Researcher: The target is the 3-phenylpropionate/trans-cinnamate dioxygenase ferredoxin subunit from Microbacteriaceae.

Target sequence: MSRMKALDLSDLVQDQATRVVLDDVPMAVVLDSEGNVHAIGDTCTHGEISLSEGFVDGDTLECWAHGSAFSLCTGKPLNLPAYEPVPVYVVEIEDGVVYIDPHVTKEIAV

Starting minibinder: PQEVMDFLGTLERRLKGKSPGAFRSLFEMLRRRFLEVYRDDPDIDEMERAIDAKYEELWYENIILN

Modeller: Every structure and outcome here is a computed prediction, not a measurement.

Researcher: Would D6N, in the binder's first helix, hurt its grip?

Modeller: No, predicted binding holds steady. Aspartate and asparagine both rest against target His66, suggesting the charge matters little. The starting design stays the running best.

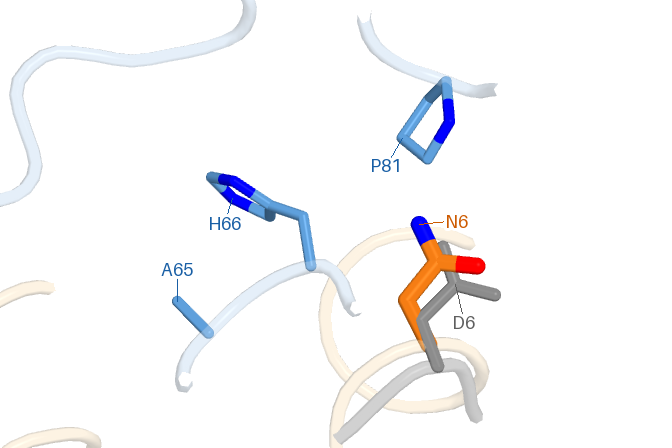
D6N, with the old side chain gray, the new one orange, and target Ala65, His66 and Pro81 blue. These views use one predicted model apiece and draw its polar contacts as dashes; some don't hold up in repeat predictions, and the text doesn't count them.

Researcher: Does V37R, in the second helix, cost us anything?

Modeller: No predicted cost, but no gain, so Val37 stays. Valine touches target Ile49 and Trp64; arginine keeps Ile49 and trades Trp64 for a hydrogen bond to the target's Gly47 backbone, apparently an even exchange.

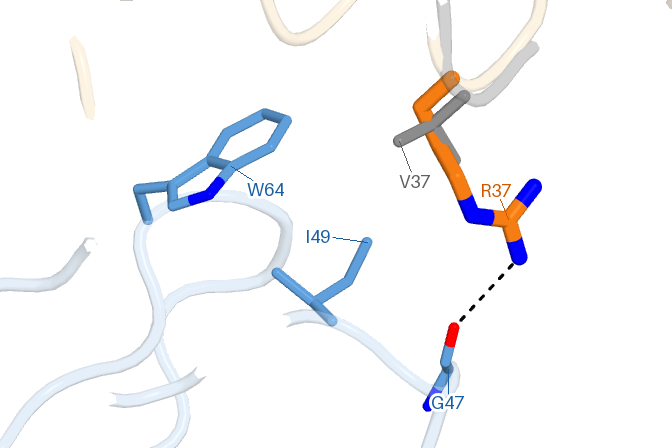
V37R with target Gly47, Ile49 and Trp64.

Researcher: Will the target be bound less tightly after D6F?

Modeller: No, more tightly in the prediction, and this mutant becomes the running best. Phenylalanine keeps target His66 and reaches Pro81, two rings that plausibly suit an aromatic partner. Binder Phe7 also gains target Ala65, and binder Thr10 hydrogen-bonds to the target's Gly67 backbone.

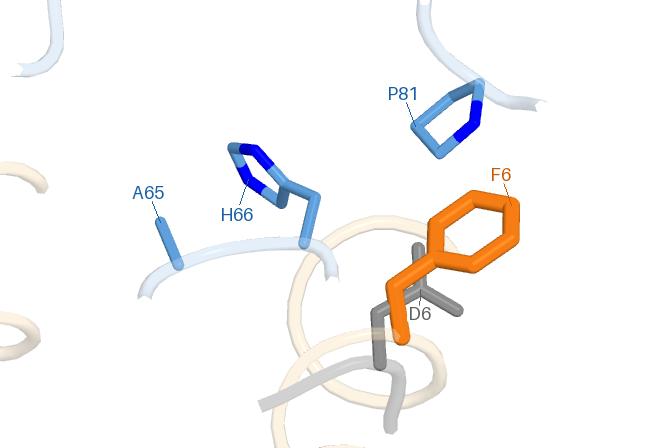
D6F with target Ala65, His66 and Pro81.

Researcher: Suppose someone swapped in Y38L on the second helix. Would that be an upgrade?

Modeller: No, a predicted downgrade. Binder Tyr38 hydrogen-bonds to target His66, whereas leucine, shorter and without a hydroxyl, finds no lasting contact. Tyrosine stays.

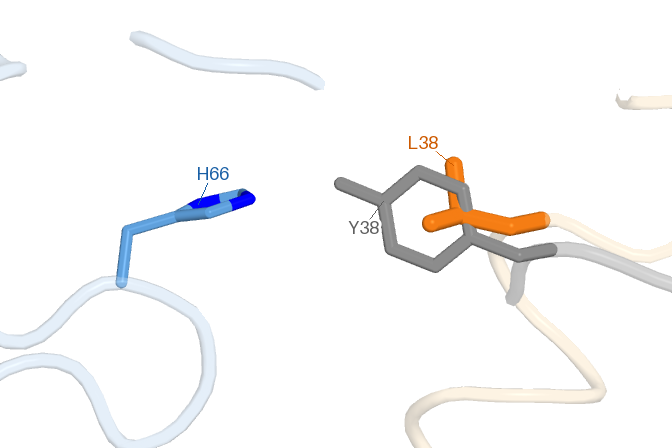
Y38L with target His66.

Researcher: Would swapping the running best for its T10V mutant improve our hit?

Modeller: Yes, a large predicted improvement, and it carries forward. Threonine at this first-helix position touches target Trp64 and bonds to the Gly67 backbone. Valine gives up that bond but nestles against both Trp64 and His66. The two side chains are similar in size, so the site seems to prefer a methyl to a hydroxyl, which is costly to strip of water.

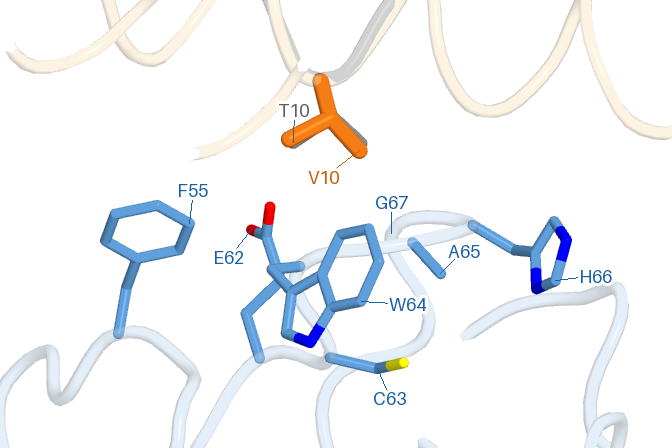
T10V with target residues including Trp64, His66 and Gly67.

Researcher: Would F7I, a turn earlier, hurt the grip?

Modeller: Yes, modelled binding weakens, so Phe7 stays. Its ring lies against target Trp64 and Ala65. Isoleucine keeps Trp64 and makes a backbone hydrogen bond with Ala65, but binder Glu3 and Val10 both stop packing against target His66. The ring may help seat its neighbours.

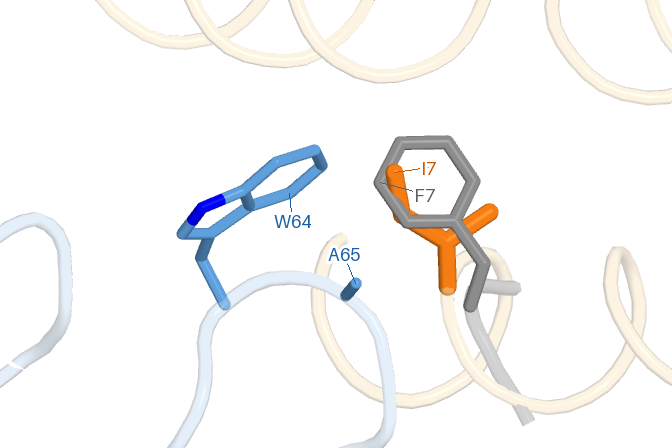
F7I with target Trp64 and Ala65.

Researcher: Does R14F, further along the first helix, cost us anything?

Modeller: Yes, a great deal of predicted binding. Binder Arg14 leans on target Phe55 and forms salt bridges with Asp57 and Glu62. Phenylalanine touches Phe55 and Glu62 but cannot pair with those negative charges, the likely problem. Binder Leu26 also loses target Phe55. Arginine stays.

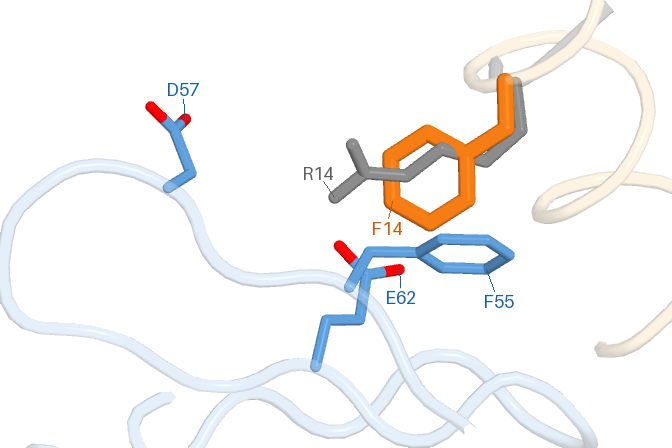
R14F with target Phe55, Asp57 and Glu62.

Researcher: Will the target be bound less tightly after F34W, in the second helix?

Modeller: No, it is predicted to be held more tightly. Phenylalanine meets only target Trp64, while tryptophan's larger ring spans Trp64, Ala65 and His66, probably covering that loop better. The mutation joins D6F and T10V in the running best.

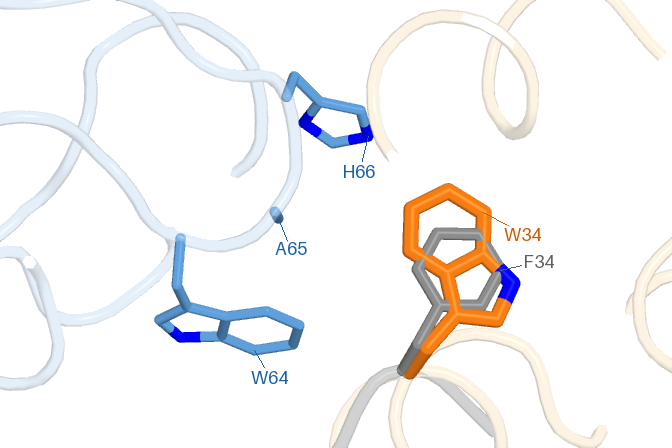
F34W with target Trp64, Ala65 and His66.

Researcher: Suppose someone swapped in R14D. Would that be an upgrade?

Modeller: No, a severe predicted downgrade, so it is dropped. The mutant cannot be placed reliably on the target, leaving no new contacts to read. Presumably aspartate repels target Asp57 and Glu62, the acids that arginine pairs with.

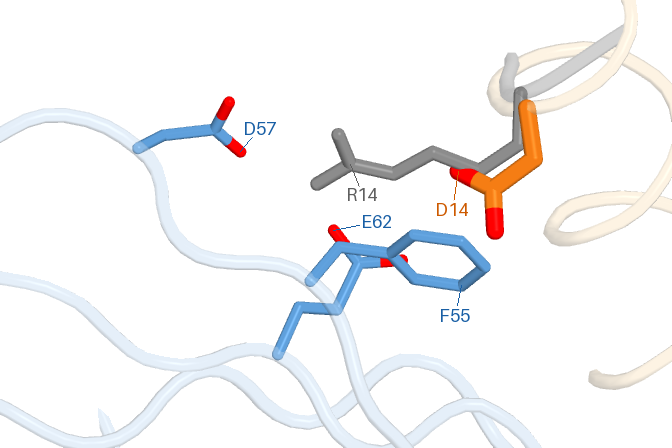
R14D, laid onto the earlier design's pose, with target Phe55, Asp57 and Glu62.

Researcher: Would trading the running best for its V10Y mutant improve our hit?

Modeller: No, a major predicted setback, with no trustworthy bound arrangement. Valine fits against target Trp64 and His66, and tyrosine may simply be too bulky for that space. Val10 stays.

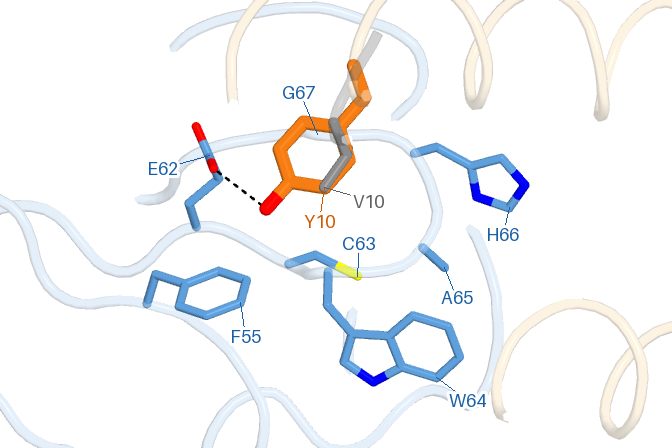
V10Y with target residues including Phe55, Trp64 and His66.

Researcher: Would F7W hurt the grip?

Modeller: Yes, predicted binding falls sharply, and Phe7 remains. Tryptophan replaces the packing against target Trp64 and Ala65 with a hydrogen bond to the Ala65 backbone. Binder Val10 loses target Trp64 and His66, and binder Arg33 no longer lies against target Glu53. Although binder Trp34 gains hydrogen bonds to the loop's backbone, they apparently cannot repay the disturbed packing.

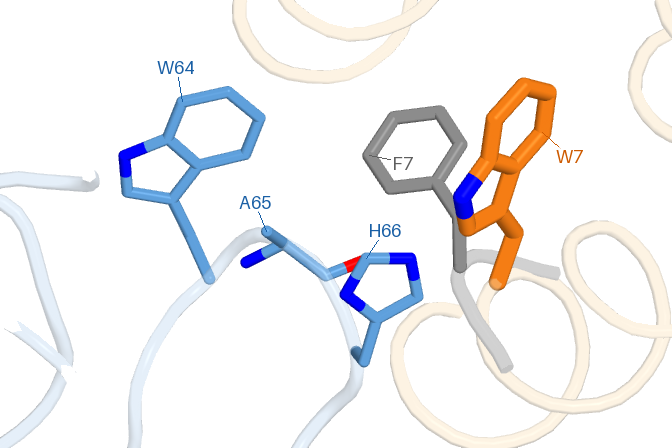
F7W with target Trp64, Ala65 and His66.

Researcher: Does F6P cost us anything?

Modeller: No, computed binding holds, though without a gain Phe6 stays. Proline keeps target His66 but loses Pro81, and binder Glu3 and Val10 lose their packing against that histidine. Proline also tends to disrupt helices, and the contacts do not explain why it is tolerated.

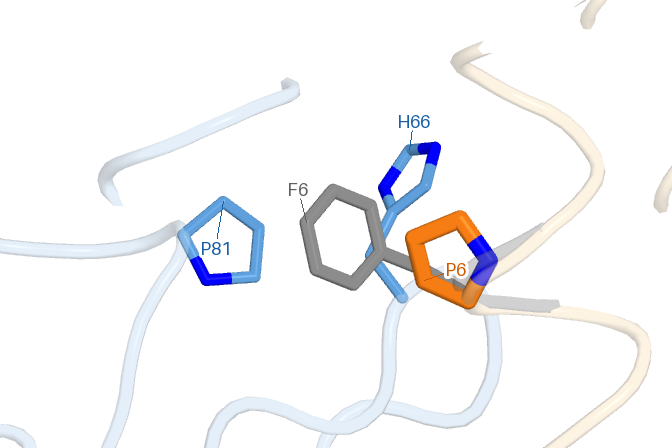
F6P with target His66 and Pro81.

Researcher: Will the target be bound less tightly after R14Y?

Modeller: Yes, far less tightly in the prediction. Tyrosine touches target Phe55 and Glu62 and hydrogen-bonds to the latter, but the salt bridges disappear, as does binder Leu26's contact with Phe55. A neutral hydrogen bond seems a poor substitute for charge pairing, so Arg14 stays.

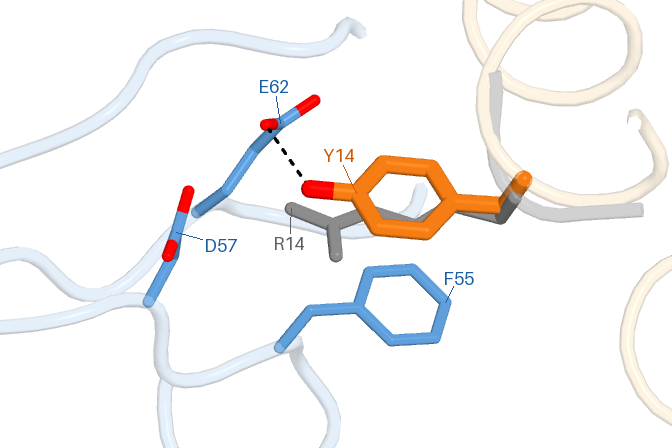
R14Y with target Phe55, Asp57 and Glu62.

Researcher: Suppose it were R14V instead. An upgrade?

Modeller: No, a predicted downgrade, also set aside. Valine keeps target Phe55, while binder Leu26 loses it and the salt bridges go. Those losses match the aromatic mutants', so they do not explain the milder penalty; perhaps a small side chain crowds the target's acids less.

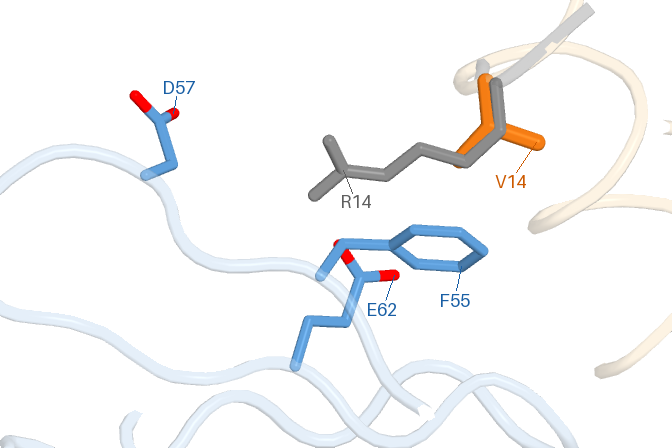
R14V with target Phe55, Asp57 and Glu62.

Researcher: Would putting L30F into the running best's second helix improve our hit?

Modeller: No, a modelled setback, so Leu30 stays. Both side chains contact target Phe55 and Trp64. Binder Phe7 gains a backbone hydrogen bond to target Ala65, and target Phe55 picks up binder Val10 but loses Leu26. The larger ring may shift the fit, though the contacts give no clear cause.

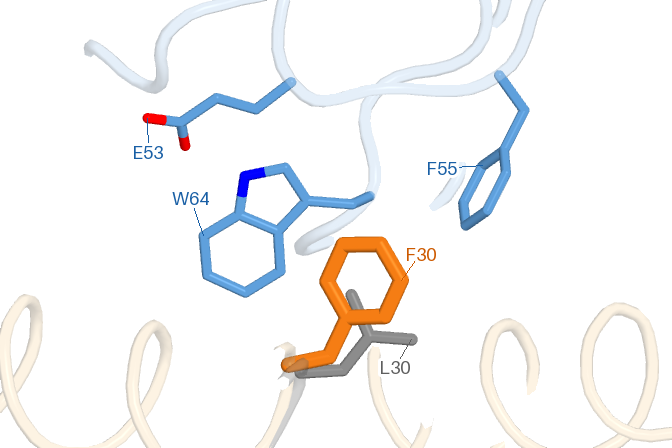
L30F with target Glu53, Phe55 and Trp64.

Researcher: Would V10A hurt the grip?

Modeller: Yes, binding is expected to weaken. Where valine sits snugly against target Trp64 and His66, alanine only grazes them, along with Glu62 and Gly67. Binder Arg13 gains a hydrogen bond to the target's Gly67 backbone, but the site is probably underfilled. Valine stays.

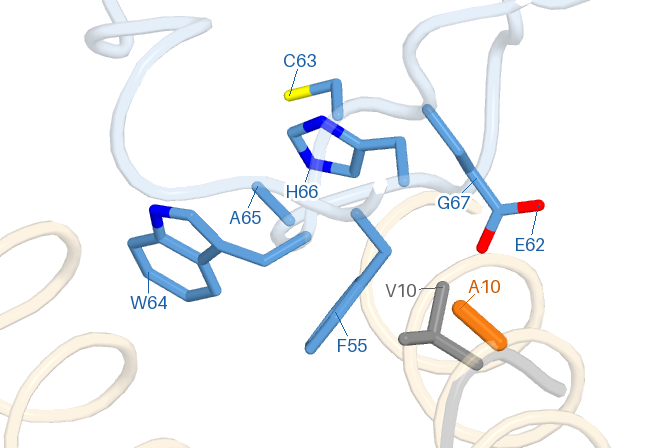
V10A with target residues including Glu62, Trp64, His66 and Gly67.

Researcher: Does E3R, near the start of the first helix, cost us anything?

Modeller: Yes, predicted binding drops, so Glu3 stays. Glutamate rests against target His66 and hydrogen-bonds to it, while arginine hardly brushes it. That histidine may need a hydrogen-bond acceptor here, which arginine's side chain does not supply.

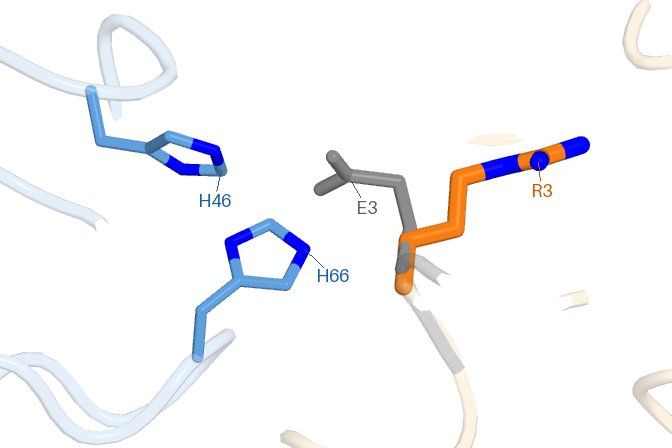
E3R with target His46 and His66.

Researcher: Which design is best overall?

Modeller: D6F+T10V+F34W, which has a confidently modelled interface and is predicted to bind far better than the start.

Its sequence: PQEVMFFLGVLERRLKGKSPGAFRSLFEMLRRRWLEVYRDDPDIDEMERAIDAKYEELWYENIILN

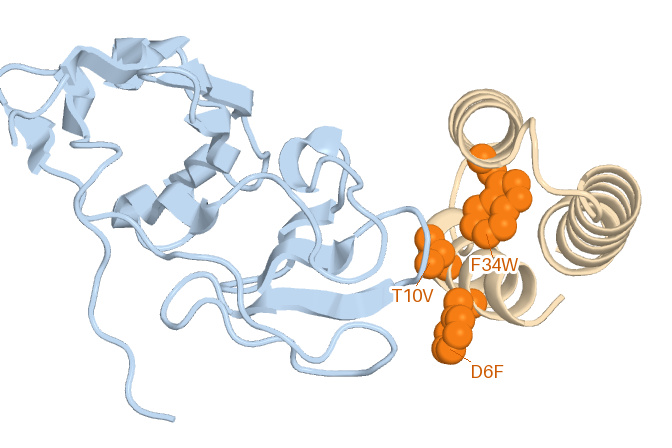
The final complex, with the target pale blue, the binder pale orange, and the D6F+T10V+F34W side chains as orange spheres.

Researcher: What does this target want from a binder?

Modeller: The predictions favor close, mostly nonpolar coverage of the target loop containing Trp64, Ala65 and His66. On the binder, that means compact Val10, aromatic Phe7 and broad Trp34, with Leu26 and Leu30 against nearby target Phe55. Binder Phe6 extends to target Pro81, although proline does about as well there, and binder position 37 accepts valine or arginine.

Around that core, they favor polar partners: binder Arg14 for target Asp57 and Glu62, and binder Glu3 and Tyr38 for hydrogen bonds to target His66. Binder Arg13 and Arg33 form salt bridges with target Glu62 and Glu53 respectively, though no mutant tests them.

The predictions disfavor removing the binder's positive charge at 14, losing the hydrogen bonds at 3 or 38, shrinking or enlarging the side chains at 7 and 10, and putting phenylalanine at 30. Extra bulk appears to help where it reaches more target surface without displacing its neighbours.